# Exploring a nanobody against the toxin RelE

The target was the addiction module toxin RelE from Archaea, or possibly one domain of it.

Target sequence: MVEIKSIVTTDSFRADVKKIRDKSLKERLQKQIEKVAENPNFGRPLRYDLRGEWSVRVKPYRLIYKVEGDKLILLRFEHRKEAYEG

Starting nanobody, numbered sequentially along the chain: EVQLVESGGGLVQPGGSLRLSCAASGFDMFLYEMSWVRQAPGKGLEWVATIHILLGRTDYVDSVKGRFTISRDNAKKSLYLQMNSLRAEDTAVYYCAAAPLTYPPPRLYFDYRGQGTLVTVSS

Co-folded model of the target and the binder:
């Protein structure tokens, strides 16, 4: 198992997080990222996903991420209803 | 508004200790690597220490290893530098600085830097 040695963010993810004013939600997001970094299989593969994207809940949102080598890539942080079909 | 406010500098004798604090507000610190950098009189900026907020990993310039400890308190949105066994060469203005976790990394690469706090090590 490759240890995650770096975490990077996309412009989309940073924009998503900037919209959030709820301090508790951001704190829960941070904790979930830490858990994913320790064990990337903690989340679930996106349904029907051929691009290697995974998700983990931070209710009512979800964090979308992928792993490339030892790098954890944070892709999006989106409301769950808005993210189905996407 | 983004703010990084350093405090805790002062005059200390060689062999003494100081603890620097940096209060961060107006941005999501967990999306950053946070660093202490310093500038001695008449010299350029020197990197001192870095902490990856999410991973907790630290790194230090060789000249301070074993003497300085970087840490953070995520709940208080604060960054600290514990400086022990201080030497005259540690005299500098110390700045807290933030670099984003982007890909590719920024080339010159603090999005934010504070005003600095002066540390003078002299007998």
């Amino acid at each position: 198992m490759v240890e995650i040695k770096s975490i990077v963010t996309t412009d989309s993810f940073r924009a998503d997080v900037k919209k959030i004013r709820d301090k508790s939600l951001k704190e829960r997001l941070q904790k979930q990222i830490e858990k994913v970094a320790e064990n990337p299989n903690f989340g679930r593969p996106l349904r029907y996903d051929l691009r290697g994207e995974w998700s983990v809940r931070v209710k009512p949102y979800r964090l979308i991420y992928k792993v490339e080598g030892d790098k954890l890539i944070l892709l999006r942080f989106e409301h769950r209803k808005e993210a189905y079909e996407g | 508004e983004v703010q990084l406010v350093e405090s805790g500098g002062g005059l200390v004798q060689p062999g003494g200790s100081l603890r620097l604090s940096c209060a961060a507000s107006g941005f999501d610190m967990f999306l950053y690597e946070m660093s202490w950098v310093r500038q001695a009189p008449g010299k350029g900026l020197e990197w001192v220490a870095t902490i990856h907020i999410l991973l907790g990993r630290t790194d230090y310039v060789d000249s301070v290893k074993g003497r300085f400890t970087i840490s953070r308190d995520n709940a208080k949105k604060s960054l600290y530098l514990q400086m022990n066994s201080l030497r005259a060469e540690d005299t500098a203005v110390y700045y807290c600085a933030a670099a984003p976790l982007t890909y590719p990394p920024p080339r010159l690469y603090f999005d934010y830097r504070g005003q600095g706090t002066l540390v003078t090590v002299s007998s």

All structures, and all verdicts on whether a change helped, hurt or maintained binding, were computed rather than measured.

## 1. Pro100→Ala

Pro100→Ala, in the nanobody's CDR3 loop, was predicted to weaken binding. Proline had made no lasting contact with the target, and alanine only grazed target Arg14. Nearby, binder Leu101 met target Val8 but lost a hydrogen bond to Thr9, while binder Tyr103 gained a backbone hydrogen bond with Thr9 and contact with Thr10. These mixed changes did not readily explain the decline. The starting design remained the parent, the base for the next mutant.

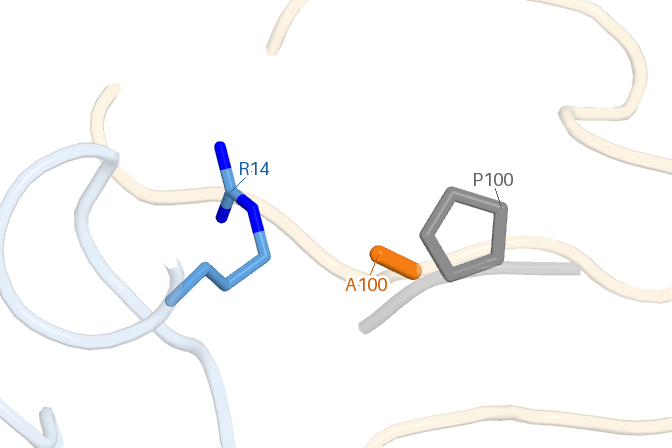
Pro100→Ala beside target Arg14, with the old side chain in gray, the new one in orange and the target in blue. In every panel, a dashed line is a polar contact in that particular model; the discussion ignores those that don't recur across predictions.

## 2. Phe30→Thr

Predicted affinity was far lower with Phe30→Thr in CDR1. The phenylalanine ring had rested against Leu29, Gln30 and Ile33 on a target helix, whereas the mutant could not be placed reliably on RelE. Threonine, short and partly polar, probably could not cover that largely nonpolar patch.

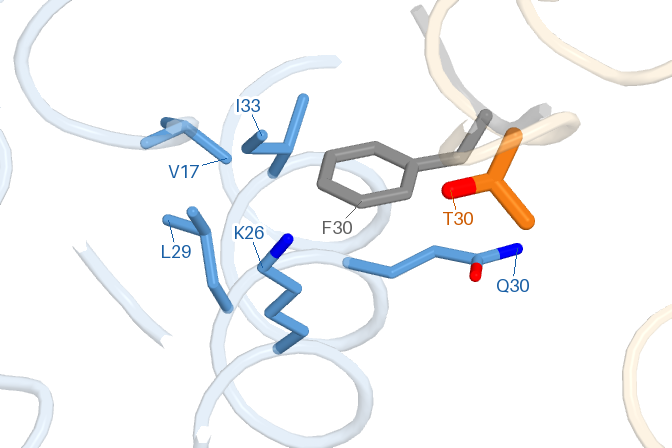
Phe30→Thr laid onto the parent's pose, with target Val17, Lys26, Leu29, Gln30 and Ile33.

## 3. Phe30→Ser

Phe30→Ser was expected to reduce affinity sharply. No dependable binding arrangement emerged. Serine offers even less nonpolar surface than threonine, so the likely cause was again the loss of the ring from target Leu29, Gln30 and Ile33.

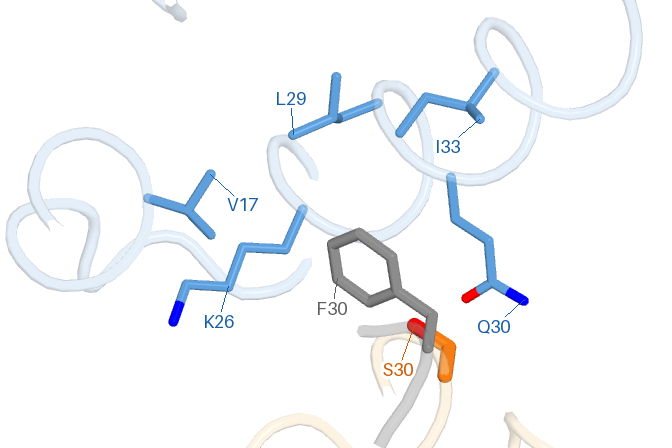
Phe30→Ser overlaid on the parent's pose, near target Val17, Lys26, Leu29, Gln30 and Ile33.

## 4. Leu31→Tyr and Leu55→Tyr

The mutant combining Leu31→Tyr in CDR1 with Leu55→Tyr in CDR2 was far inferior by the score. Binder Leu31 had touched target Phe13 and Val17, and binder Leu55 had lain against Ser6 and Ile7 on a target strand. With the tyrosines, the nanobody's placement became uncertain. A bulkier, hydroxyl-tipped ring may have fitted poorly at either site, but neither substitution was tested alone.

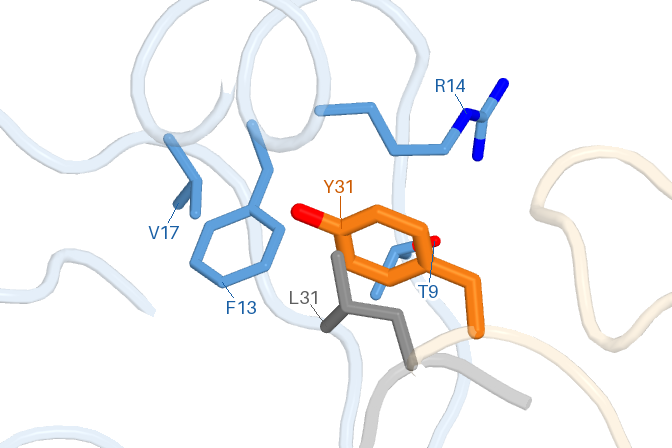
Leu31→Tyr with target Thr9, Phe13, Arg14 and Val17.

## 5. Pro105→Thr

Pro105→Thr in CDR3 was predicted to strengthen binding, and this mutant became the parent. Neither residue consistently touched the target, but binder Leu101 gained contact with target Ile7. Since proline restricts the backbone, its removal may have helped indirectly by letting the loop settle against the strand.

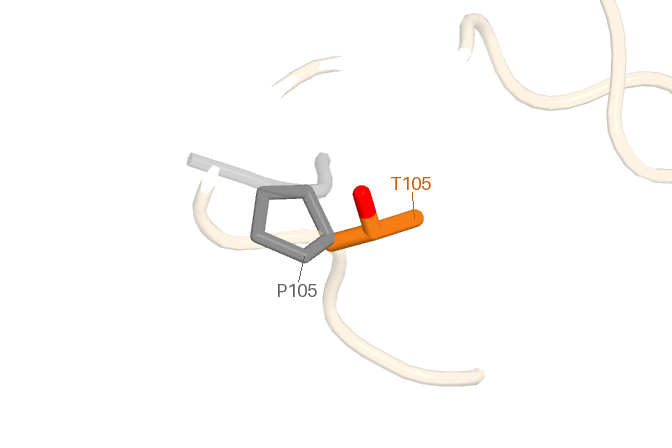
Pro105→Thr, with no target residue close enough to be drawn.

## 6. Pro100→Asp

With Pro100→Asp, predicted affinity was much lower than that of the new parent. Proline had no stable target contact to lose, yet the mutant yielded no trustworthy complex. Although target Arg14 offered a positive charge nearby, aspartate may have disturbed the loop or been shielded from water without forming a good salt bridge.

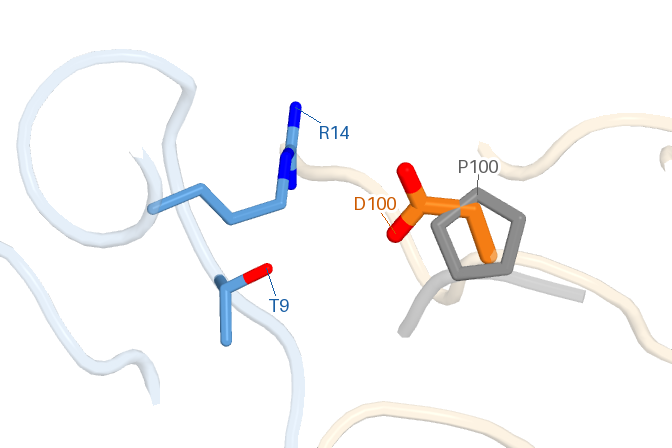
Pro100→Asp with target Thr9 and Arg14.

## 7. Phe30→Ser

Phe30→Ser, now made in the parent carrying Thr105, was predicted to weaken binding severely. Here the ring had leaned on target Gln30 and Ile33, and without it the binding mode was unresolved. The altered CDR3 apparently had not eased the dependence on this CDR1 side chain.

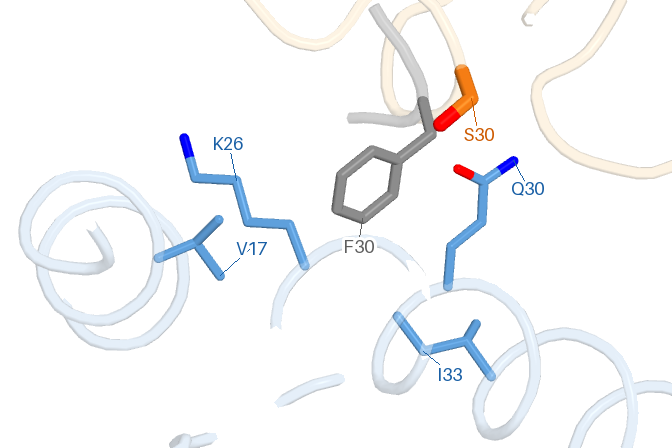
Phe30→Ser superimposed on the parent's pose, with target Val17, Lys26, Gln30 and Ile33.

## 8. Leu54→Phe

Leu54→Phe in CDR2 was inferior by the score. Leucine had bridged the target's strand and helix, touching Ile7, Gln30 and Ile33. Phenylalanine kept those partners and added Glu34, while binder Phe30 picked up target Val17 and Leu29. However, binder His52 and Leu101 both lost hold of target Ile7. The larger ring may have favored the helices at the expense of a snug fit along the strand.

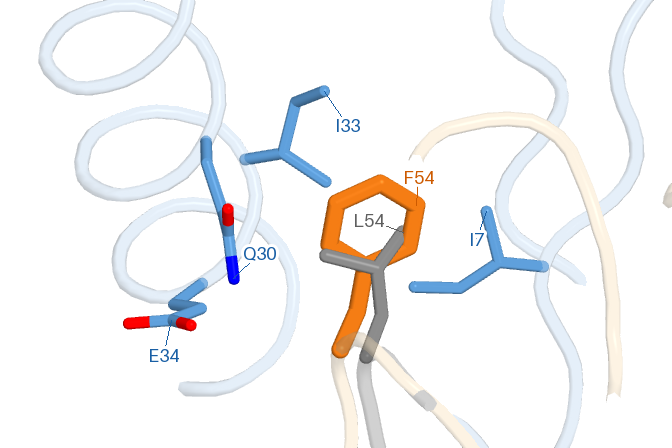
Leu54→Phe among target Ile7, Gln30, Ile33 and Glu34.

## 9. Phe30→Thr and Leu54→His

Together, Phe30→Thr and Leu54→His were expected to reduce affinity greatly. Both original side chains had covered target Gln30 and Ile33, with the leucine also reaching Ile7. The more polar pair left the nanobody without a convincing position. Threonine alone had been very damaging in mutant 2, so histidine's share of the loss could not be judged.

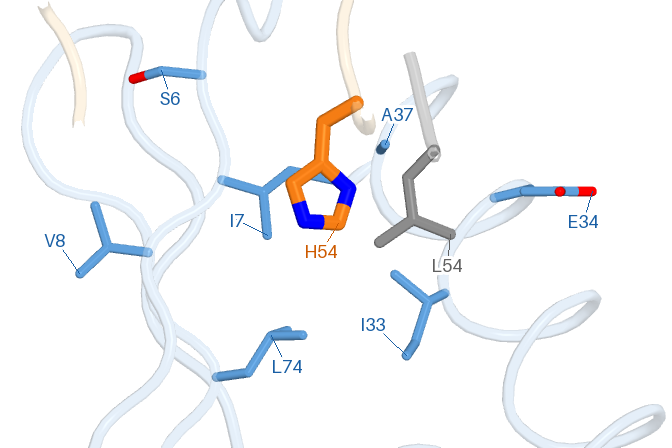
Leu54→His laid onto the parent's pose, with target Ser6, Ile7, Val8, Ile33, Glu34, Ala37 and Leu74.

## 10. Asp28→Thr

Asp28→Thr in CDR1 left predicted affinity about the same and was not kept. Aspartate had sat against target Lys26 and formed a salt bridge with it. Threonine instead hydrogen-bonded to that lysine and touched target Val17, while binder Phe30 regained target Leu29. These interactions plausibly compensated for the missing charge pair.

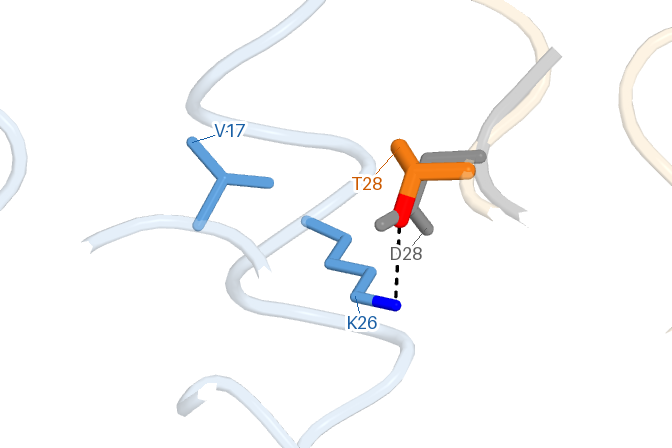
Asp28→Thr with target Val17 and Lys26.

## 11. His52→Asn

The CDR2 mutant His52→Asn was roughly level with the parent by the score. Histidine had touched target Ile7, whereas the smaller asparagine found no regular partner. That contact seemed dispensable, perhaps because other binder residues also covered Ile7. The parent kept His52.

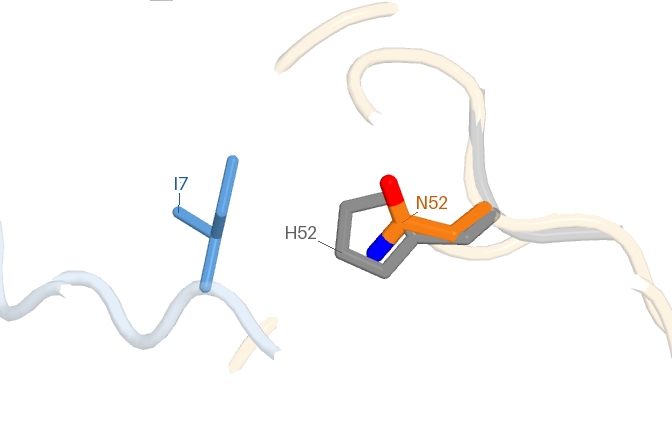
His52→Asn beside target Ile7.

## 12. Pro100→Ala

Pro100→Ala, this time alongside Thr105, was expected to enhance affinity and was carried forward. Where proline had made no steady contact, alanine nestled against target Arg14, as did binder Tyr32. Binder Ile53 gained target Ile7, and binder Leu101 gained target Val8. In exchange, binder Phe30 left target Ile33, binder His52 left Ile7, and Leu101 lost a hydrogen bond to target Thr9 while keeping their backbone pairing.

The same substitution had lowered predicted affinity in mutant 1, and the two backgrounds differed only at position 105. Possibly the loop could seat alanine's methyl group against the arginine only once both prolines were gone.

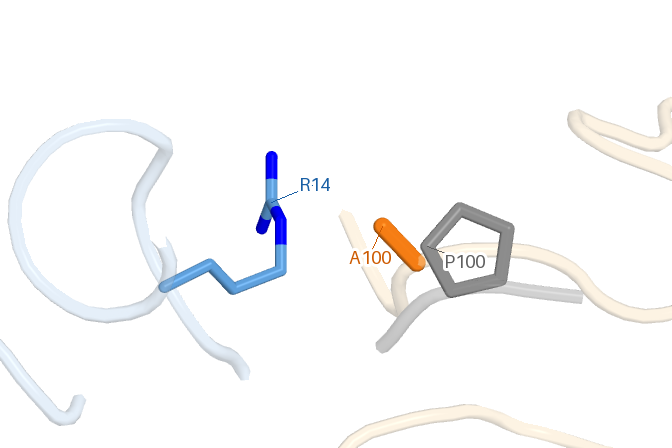
Pro100→Ala next to target Arg14.

## 13. Glu33→Ala and Pro106→Asp

Pairing Glu33→Ala in CDR1 with Pro106→Asp in CDR3 gave far lower predicted affinity. Neither binder residue had been in sustained contact with RelE, and the mutant's placement was unreliable, so contacts offered no explanation. Either substitution might have upset the shape of the binding loops.

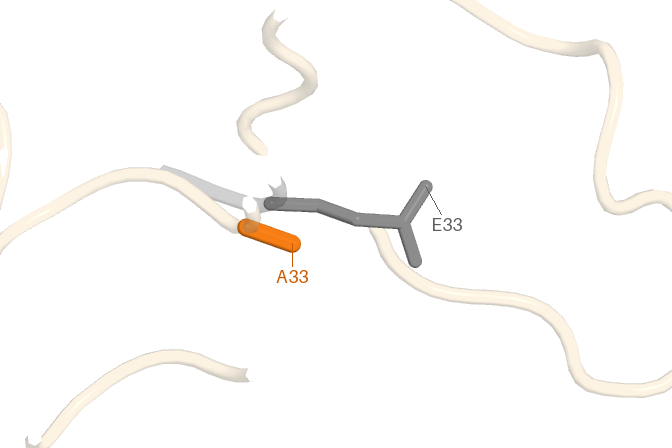
Glu33→Ala in the binder, with no target residue near enough to show.

## 14. Tyr103→Asp

Tyr103→Asp in CDR3 was predicted to weaken binding. Tyrosine had only brushed target Val8, whereas aspartate sat against it and formed a salt bridge with target Lys71. Elsewhere, binder His52 recovered target Ile7, and binder Leu101 recovered its hydrogen bond to target Thr9. But binder Tyr32, Ile53 and Leu101 parted from target Arg14, Ile7 and Val8, respectively. The new charge pair seemingly could not repay the loss of packing that had arrived with mutant 12.

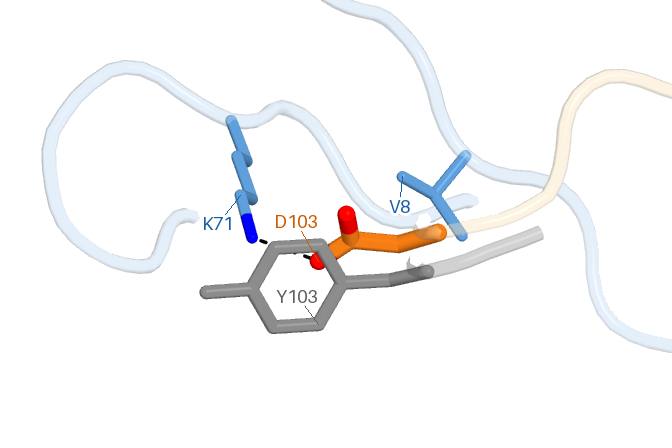
Tyr103→Asp with target Val8 and Lys71.

## 15. Phe30→His

Phe30→His was far inferior to the parent by the score. Phenylalanine had been lying against target Val17 and Gln30, and histidine gave no credible bound structure. Histidine is also aromatic, but smaller and more polar, which suggested that this site needed hydrophobic bulk and that a flat ring alone was insufficient.

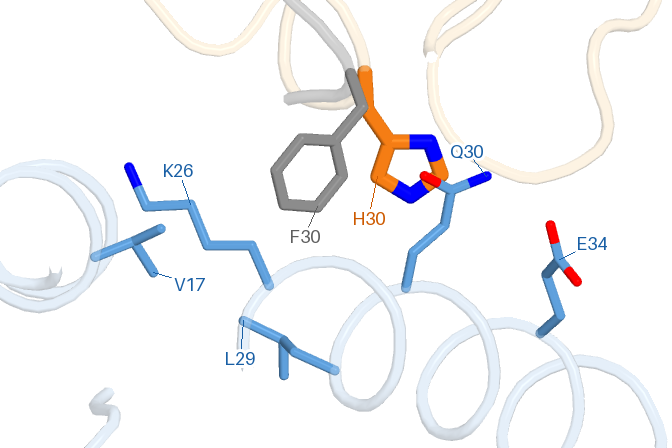
Phe30→His overlaid on the parent's pose, with target Val17, Lys26, Leu29, Gln30 and Glu34.

## 16. Arg57→Gly and Leu101→Lys

The mutant with Arg57→Gly in CDR2 and Leu101→Lys in CDR3 was superior by the score and became the parent. Glycine gave up the arginine's hydrogen bond to the backbone of target Lys5. Lysine preserved leucine's contact with target Val8 and its backbone pairing with Thr9, and binder Tyr103 settled onto Val8 too. Lysine's long hydrocarbon stem can stand in for leucine while its charged tip stays in water, though this mutant alone could not show which substitution mattered.

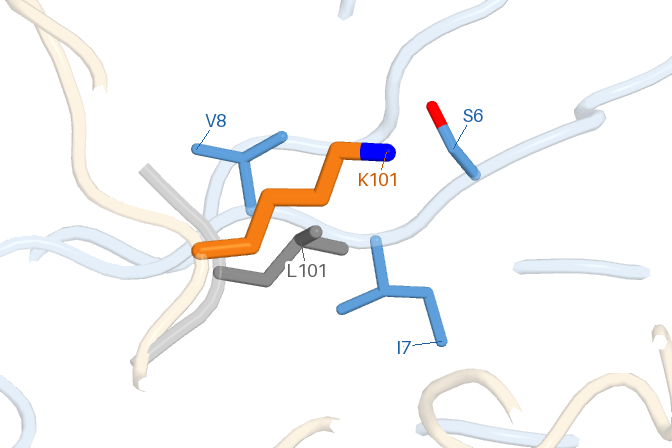
Leu101→Lys beside target Ser6, Ile7 and Val8.

## 17. Tyr32→Gly and Arg107→Tyr

Tyr32→Gly in CDR1 together with Arg107→Tyr in CDR3 was expected to reduce affinity steeply. Binder Tyr32 had rested on target Arg14, and binder Arg107 had formed a salt bridge with target Asp11, despite lying near the like charge of Arg14. The mutant had no well-defined binding position. Any relief from repulsion was probably outweighed by losing the ring, the salt bridge or both.

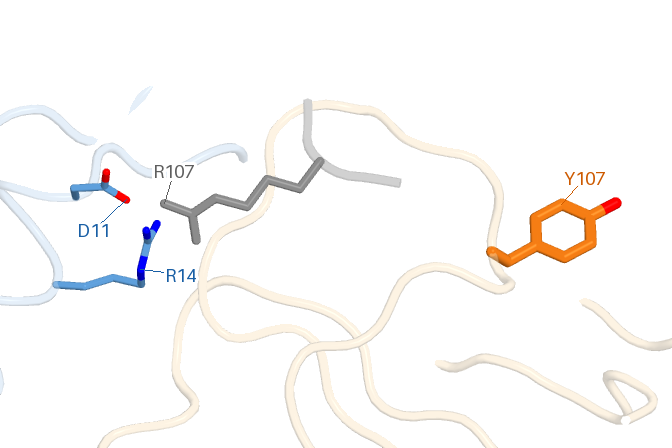
Arg107→Tyr laid onto the parent's pose, with target Asp11 and Arg14.

## 18. Lys101→Leu

Lys101→Leu, which restored the original residue while retaining Gly57, was predicted to weaken binding greatly. Leucine kept the backbone pairing with target Thr9 and added another hydrogen bond to it, but lost the contact with target Val8. This reversal showed that lysine mattered to the prediction, at least alongside Gly57. Leucine had reached Val8 in an earlier parent, so the difference may have reflected loop positioning or charge more than side-chain reach.

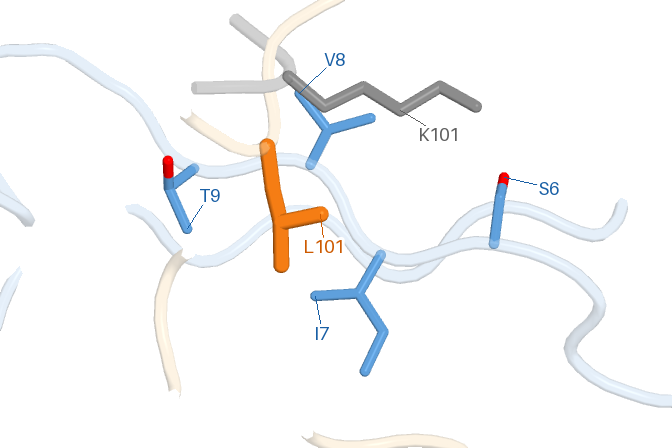
Lys101→Leu with target Ser6, Ile7, Val8 and Thr9.

## The final design

The best design was mutant 16, which carried Arg57→Gly, Pro100→Ala, Leu101→Lys and Pro105→Thr. It was far superior to the starting nanobody by the score, and its interface was predicted with confidence.

Final sequence: EVQLVESGGGLVQPGGSLRLSCAASGFDMFLYEMSWVRQAPGKGLEWVATIHILLGGTDYVDSVKGRFTISRDNAKKSLYLQMNSLRAEDTAVYYCAAAAKTYPTPRLYFDYRGQGTLVTVSS

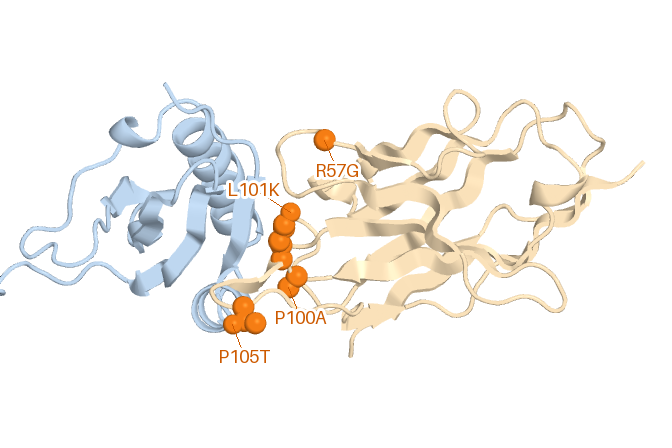
The whole final complex, with the target in pale blue, the binder in pale orange and the side chains that differ from the start as orange spheres.

## What RelE wants from a binder

The predictions favored hydrophobic side chains over the target's helices and the adjoining strand. The clearest case was binder Phe30, which finished against target Val17 and Gln30 and tolerated none of the replacements tried. Binder Leu31 covered target Phe13 and Val17, while binder Ile53, Leu54 and Leu55 gathered around target Ile7. At binder position 28, either a salt bridge or a hydrogen bond to target Lys26 served.

In CDR3, they favored backbone pairing with target Thr9, supplied in the final model by binder Lys101 and Tyr103. Both also touched target Val8, and the tyrosine reached target Thr10 and Ile73 and hydrogen-bonded to Lys66 and Glu68. Lysine was preferred at 101 alongside Gly57, and alanine at 100 only once Thr105 had replaced proline. Binder Ala100 and Tyr32 lay against target Arg14, while binder Arg107 supplied a positive partner for target Asp11.

The predictions argued against smaller, more polar residues at binder position 30, phenylalanine at 54, and aspartate at 100 or 103. They also disfavored the paired substitutions at 31 and 55, 33 and 106, and 32 and 107, without separating their members. An added contact or salt bridge was no guarantee of higher predicted affinity when packing elsewhere was lost.